Target, a bacterial orphan protein (possibly one domain of it): MNRKVRGSNFMVTSNFWNNEFPDGEYSKSADEMQYINRILSTVAAQDIPAEKRGQVADYILFSLRHETIESAFKDKLEYLLVQLQEFQAK

Starting binder, a 114-residue nanobody: DVQLQESGGGLVQAGGSLRLSCAASGSLLSFVHVGWWRQAPGKEREFVARIRDDGDTGLADSVKGRFTISIDSAENTLALQMNRLKPEDTAVYYCFALGRGSYWGQGTQVTVSS

Co-folded model of the target and the binder:
Amino acid sequence: MNRKVRGSNFMVTSNFWNNEFPDGEYSKSADEMQYINRILSTVAAQDIPAEKRGQVADYILFSLRHETIESAFKDKLEYLLVQLQEFQAK
Amino acid sequence: DVQLQESGGGLVQAGGSLRLSCAASGSLLSFVHVGWWRQAPGKEREFVARIRDDGDTGLADSVKGRFTISIDSAENTLALQMNRLKPEDTAVYYCFALGRGSYWGQGTQVTVSS
């Protein structure tokens, strides 16, 4: 399911992308991953800065394989991962 | 590289049934999920069904109650049982696996005549 979030109280800014996906790799705690997953469940692939899409795809794959994700976000993250992997293939 | 091959497509009358199969070169249970997407002429490819390695299934609303997805672990095949087919189900159906990349089969045509 491909759904966009629309709302005045929910914002994804360049600060979020740079803070959570800085240049280089960072390990993330379970609390950080829960926060990130909640935000990512609300965005479309095109909303992600092009230079961050690889890091975000790697993060989602890692999160799906190695961490528990709340069921409410799992389908959205899997769909987002498909979209990101299709962008990179093209 | 993962290879996926669909079979079982064809022409069927509305109300009929078809069973699609997908064979994979590696274990289907090694993926985040495996499933089926479809593409009708002039439309974008759309999600149909997926099954995860723990057996959890999800189906698009348009096919719930009519389609069933399953893995036969002994045969390492993914199946889509399609019942009460409608002309609107006419599409090329793609086997799909989600892992380090998105992996797609070549597609099998399903045509539902009224």
């Amino acid at each position: 399911m491909n759904r966009k979030v629309r709302g005045s109280n929910f914002m994804v800014t360049s600060n979020f992308w740079n803070n959570e996906f800085p240049d280089g790799e960072y390990s993330k705690s379970a609390d950080e991953m829960q926060y990130i997953n909640r935000i990512l469940s609300t965005v479309a692939a095109q909303d992600i800065p092009a230079e961050k899409r690889g890091q975000v795809a790697d993060y989602i794959l890692f999160s799906l394989r190695h961490e528990t994700i709340e069921s409410a976000f799992k389908d959205k993250l899997e769909y987002l991962l498909v979209q990101l992997q299709e962008f990179q293939a093209k | 590289d993962v290879q996926l091959q669909e079979s079982g497509g064809g022409l069927v009358q509305a109300g009929g049934s078809l069973r699609l199969s997908c064979a994979a070169s590696g274990s289907l249970l090694s993926f985040v999920h495996v499933g089926w997407w479809r593409q009708a002429p002039g439309k974008e490819r759309e999600f149909v069904a997926r099954i995860r390695d723990d057996g959890d299934t999800g189906l698009a609303d348009s096919v719930k109650g009519r389609f069933t997805i399953s893995i036969d672990s002994a045969e390492n095949t993914l199946a889509l049982q399609m019942n009460r087919l409608k002309p609107e189900d006419t599409a090329v159906y793609y086997c799909f696996a989600l892992g380090r990349g998105s992996y797609w089969g070549q597609g099998t045509q399903v045509t539902v005549s009224s």

The site is helical. It mixes the target's nonpolar L61, L64, Y79, L81 and V82 with acidic D75, E78 and E86, basic R65 and K74, and polar Q83 and Q85. All structures and binding outcomes here come from computation, not measurement. Numbering is sequential along each chain and follows no antibody scheme. Each variant is built on and compared with the parent, the best design so far, and mutations are always in the binder.

Variant 1 is S30G, in CDR1, where the serine's backbone hydrogen-bonds to target R65. The takeaway for S30G: predicted binding improves. G30 only grazes R65, so the contacts do not explain the gain, though glycine's flexibility may let the loop settle more comfortably. S30G is carried forward.

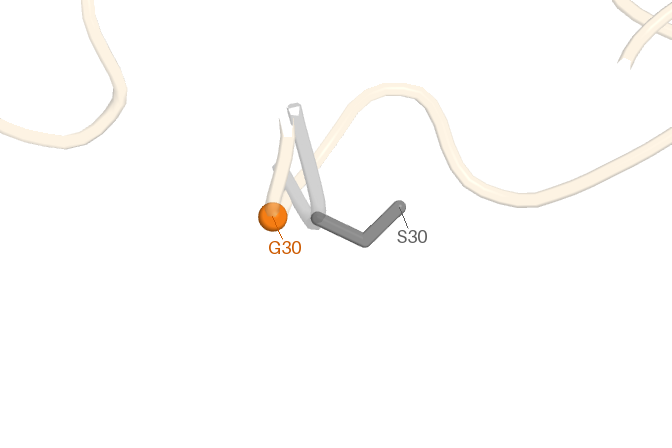
S30G, with the old side chain gray and the new orange; target residues, blue in other close-ups, are too distant to be drawn. Throughout, dashed lines are the polar contacts of just the one model drawn; some don't hold up in repeat predictions, and the text doesn't count them.

Variant 2 is D53L, at a CDR2 aspartate with no stable target contact. With D53L, predicted affinity falls. Leucine finds no lasting partner either, so the cost may come from putting a greasy side chain where a polar one suits the loop. D53 stays.

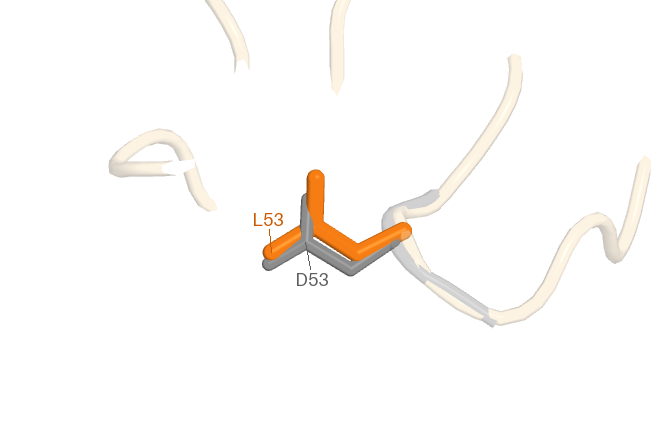
D53L, with no target residue near enough to be drawn.

Variant 3 is S102Y, in CDR3, where serine hydrogen-bonds to target Q85 through both backbone and side chain. This variant is predicted to engage the target far less strongly than the parent does. It cannot be placed reliably on the target, so its contacts are unknown. The tyrosine ring is plausibly too bulky here, and the mutation is dropped.

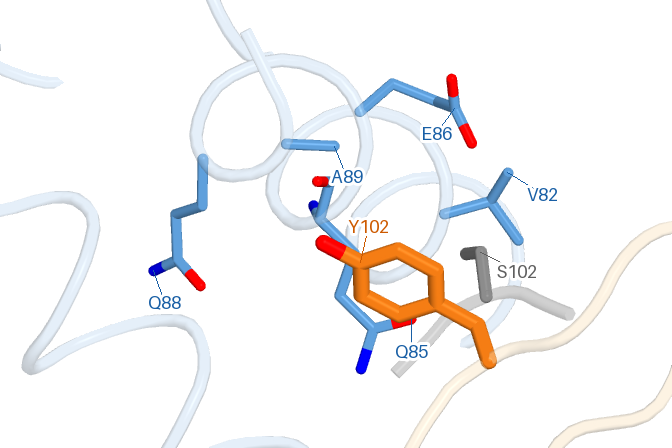
S102Y overlaid on the parent's pose, with target V82, Q85, E86, Q88 and A89.

Variant 4 is L98A. This CDR3 leucine rests against target E78, L81 and V82. The computed binding verdict on L98A: much worse. No dependable binding pose emerges, probably because a methyl group cannot cover the nonpolar patch that leucine buries. L98 is retained.

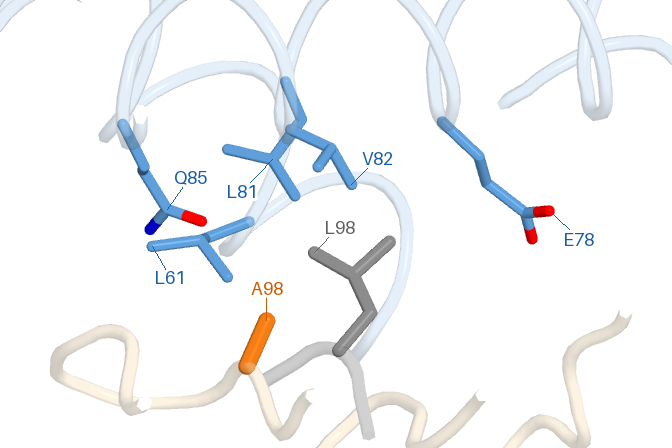
L98A among target L61, E78, L81, V82 and Q85.

Variant 5 is F96L, replacing a CDR3 ring that lies against target V82. Carrying F96L, the binder is expected to bind much less readily. L96 hardly reaches V82. CDR1 contacts shift too: the G30 backbone bonds to target R65, and V32 trades target E78 for L61 and R65. The smaller side chain may leave a gap that changes how the binder sits. The parent stands.

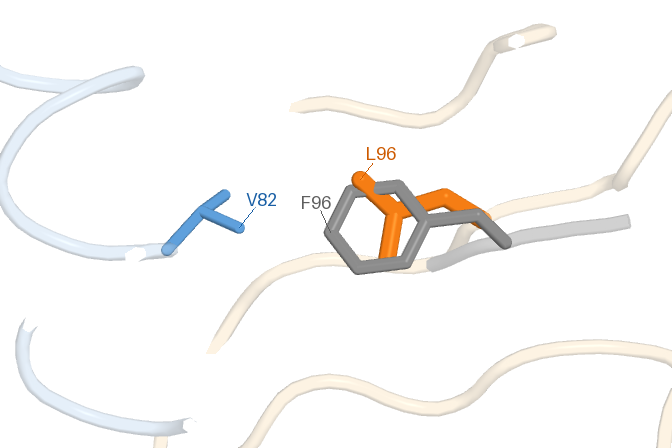
F96L beside target V82.

Variant 6 is H33L+R100G. In CDR1, H33 presses against target E78 and hydrogen-bonds to it; in CDR3, R100 leans on target L61 and bonds through its backbone to Q85. The takeaway for this pair: predicted binding deteriorates sharply. L33 touches E78 without the hydrogen bond, and G100 only brushes L61, R65 and Q85. Binder V32 and L98 also lose their packing with E78, as does W37 with V82. The interface appears to loosen broadly, but neither mutation can be blamed alone. Both are dropped.

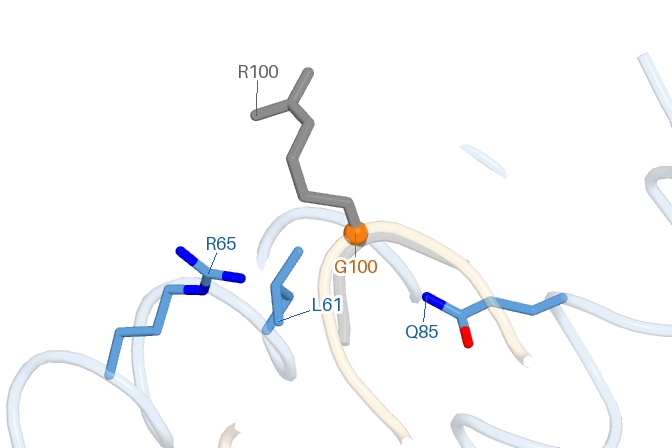
R100G with target L61, R65 and Q85.

Variant 7 is F96L+S102T, changing the ring on target V82 and the serine bonded to target Q85. With both mutations, predicted affinity stays about where it was. T102 keeps both bonds to Q85, L96 now sits against V82, and binder W104 joins it there. Since F96L alone is so costly, threonine seems to compensate, perhaps by firming up local packing, though S102T is not tested by itself. The parent is unchanged.

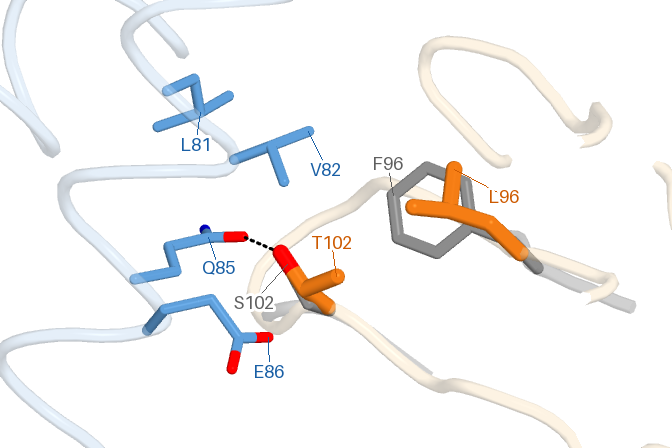
F96L+S102T with target L81, V82, Q85 and E86.

Variant 8 is V32I+G101H. V32, in CDR1, contacts target L64 and E78, while G101, in CDR3, just skims target Q85. The variant is predicted to engage the target more strongly than the parent does. Both new residues keep the same contacts, which leaves the gain unexplained. Isoleucine might fill its space better, or histidine might stiffen the loop, but their effects cannot be separated. Both are carried forward.

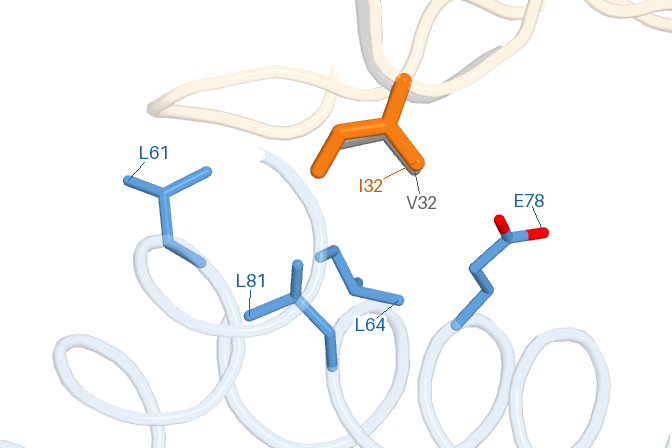
V32I with target L61, L64, E78 and L81.

Variant 9 is S102N, again at the serine that hydrogen-bonds to target Q85. The computed binding verdict on S102N: improved. N102 hydrogen-bonds to target Q85, E86 and the backbone of V82, and also nestles against V82. Meanwhile, binder R100 loses its backbone bond to Q85 and lies near the similarly charged target R65. The amide likely outweighs these costs by reaching partners that serine and threonine miss, without tyrosine's bulk. S102N joins the parent.

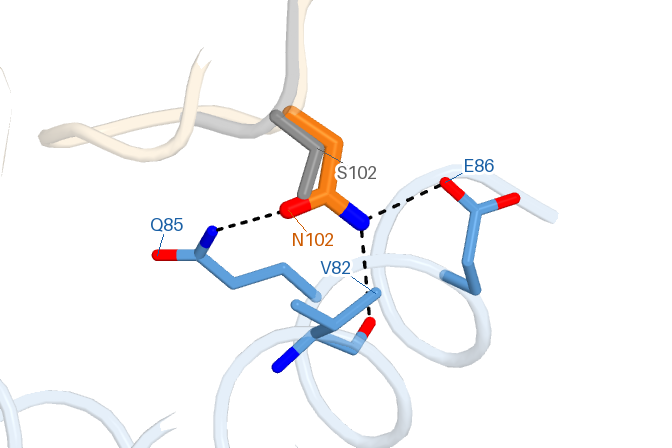
S102N with target V82, Q85 and E86.

Variant 10 is L98G, removing the side chain that meets target E78, L81 and V82. Carrying L98G, the binder is expected to bind far less readily. As with alanine, its placement on the target becomes uncertain, reinforcing the inference that leucine's nonpolar bulk anchors CDR3. L98 stays.

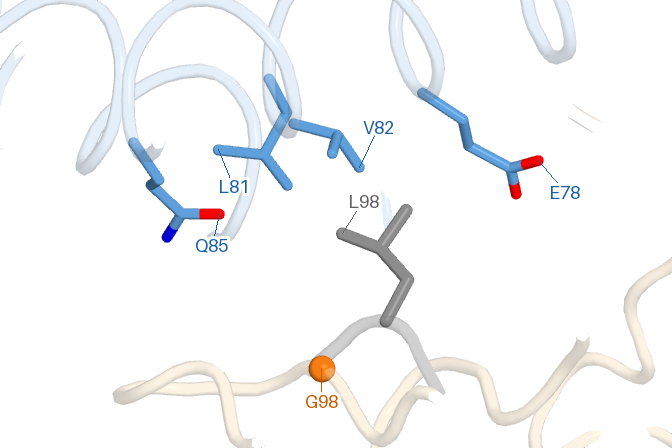
L98G with target E78, L81, V82 and Q85.

Variant 11 is R52K+G99R. R52, in CDR2, forms salt bridges with target D75 and E78 and lies along K74 despite their like charges. G99, in CDR3, lightly touches target L61 and Q85 in this parent. The takeaway for R52K+G99R: predicted binding deteriorates greatly. There is no trustworthy pose to inspect. Lysine may fail to span both acids, or R99 may crowd the interface, or both. Neither is kept.

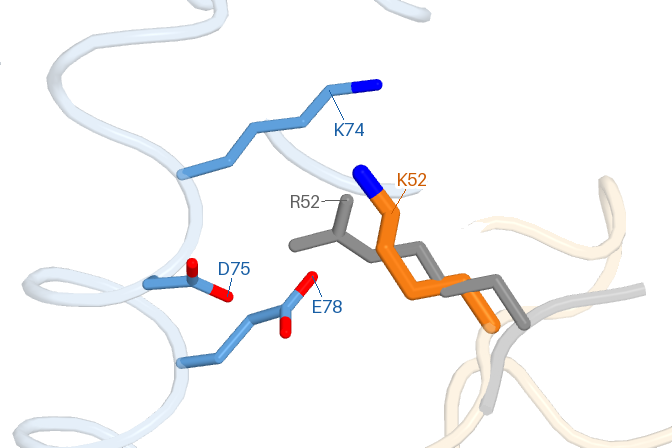
R52K overlaid on the parent's pose, with target K74, D75 and E78.

Variant 12 is F96I, returning to the phenylalanine on target V82. With F96I, modelled affinity falls. I96 still meets V82, and binder F47 and W104 gain contacts with target Y79 and V82 respectively, so the contacts alone do not account for the drop. A flat ring may fit this space better than either branched side chain. F96 remains.

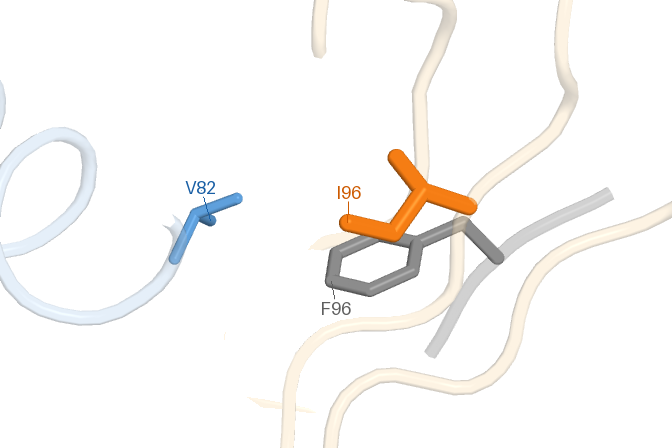
F96I beside target V82.

Variant 13 is R52Y, replacing the arginine that bridges target D75 and E78. It is predicted to engage the target much less strongly than the parent does, and its binding mode is unresolved. Neutral tyrosine cannot form those salt bridges, which suggests that they help hold the binder in place. R52 is retained.

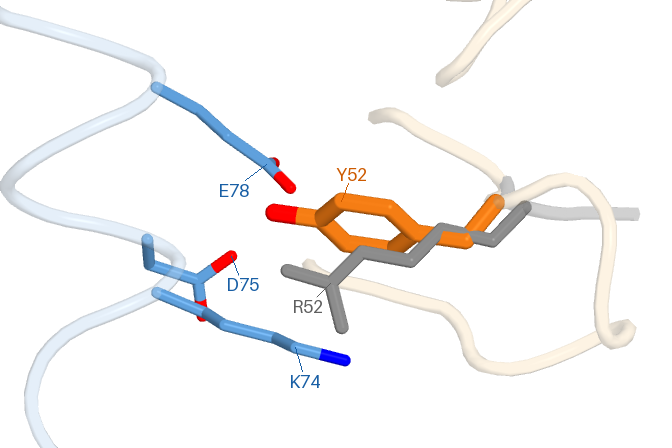
R52Y overlaid on the parent's pose, with target K74, D75 and E78.

Variant 14 is G99N, at the glycine that grazes target L61 and Q85. The computed binding verdict on G99N: roughly steady. N99 hydrogen-bonds to target R65 and, through its backbone, to Q85. These bonds may only repay the cost of shedding water and giving up glycine's backbone freedom. The parent keeps G99.

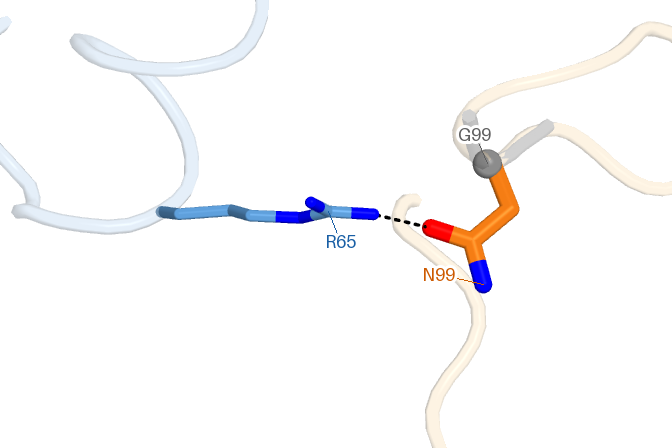
G99N beside target R65.

Variant 15 is H33F, at the histidine that both rests on and hydrogen-bonds to target E78. Carrying H33F, the binder is expected to bind about as before. F33 keeps the packing without the bond, and binder R100 is no longer close to target R65. The hydrogen bond seems dispensable, or its loss is offset by reduced repulsion. H33F is not adopted.

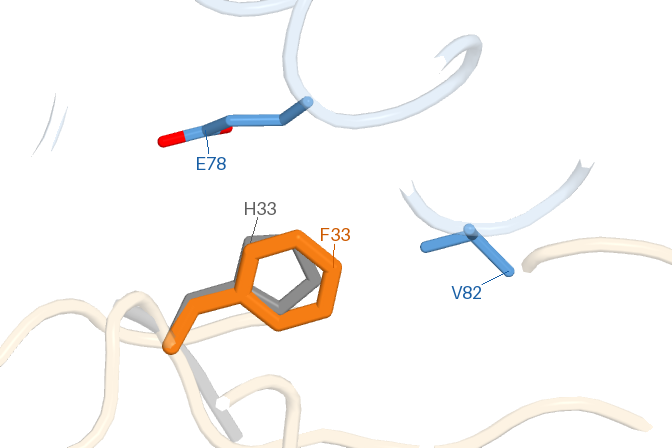
H33F with target E78 and V82.

Variant 16 is H33N, at the same histidine on target E78. The takeaway for H33N: predicted binding holds about steady. N33 keeps the bond without the packing, and binder R100 again sits clear of target R65. Either kind of contact with E78 may suffice. That points suspicion at R100G in variant 6, although H33L is untested alone. H33 stays.

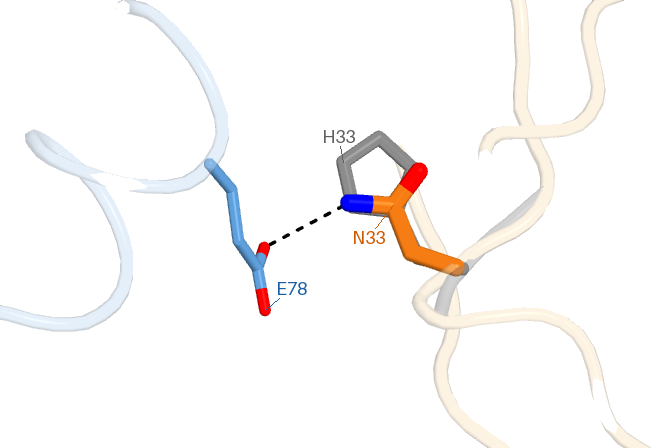
H33N beside target E78.

The best design is variant 9, carrying S30G+V32I+G101H+S102N. It is predicted to bind far better than the starting nanobody, and its interface is modelled with confidence.

Final sequence: DVQLQESGGGLVQAGGSLRLSCAASGSLLGFIHVGWWRQAPGKEREFVARIRDDGDTGLADSVKGRFTISIDSAENTLALQMNRLKPEDTAVYYCFALGRHNYWGQGTQVTVSS

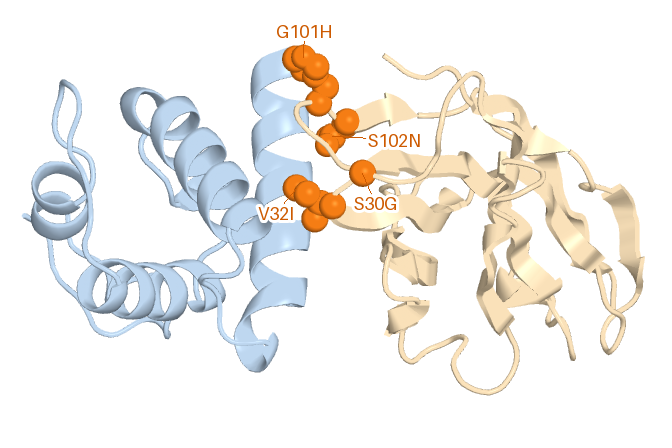
The whole final complex, with the target pale blue, the binder pale orange and side chains that differ from the start as orange spheres.

Against this target, the predictions favor a nonpolar center flanked by polar contacts. The center wants leucine at binder position 98, over target L81 and V82, and preferably phenylalanine at 96, on V82. On one flank, arginine at 52 pairs with target D75 and E78. On the other, position 102 wants a compact hydrogen-bonding side chain, with asparagine the best of those tried. Binder W37 on target Y79 and V82, R50 on D75, and R45 and W104 on E86 add to the modelled interface, though no mutation tests them.

The predictions also favor glycine at binder position 30, and I32 together with H101. Position 33 accepts histidine, phenylalanine or asparagine, and 99 accepts glycine or asparagine. They argue against shrinking 98, swapping the ring at 96 for a branched side chain without a compensating change, placing tyrosine at 52 or 102, and placing leucine at 53, as well as against the pairs H33L+R100G and R52K+G99R.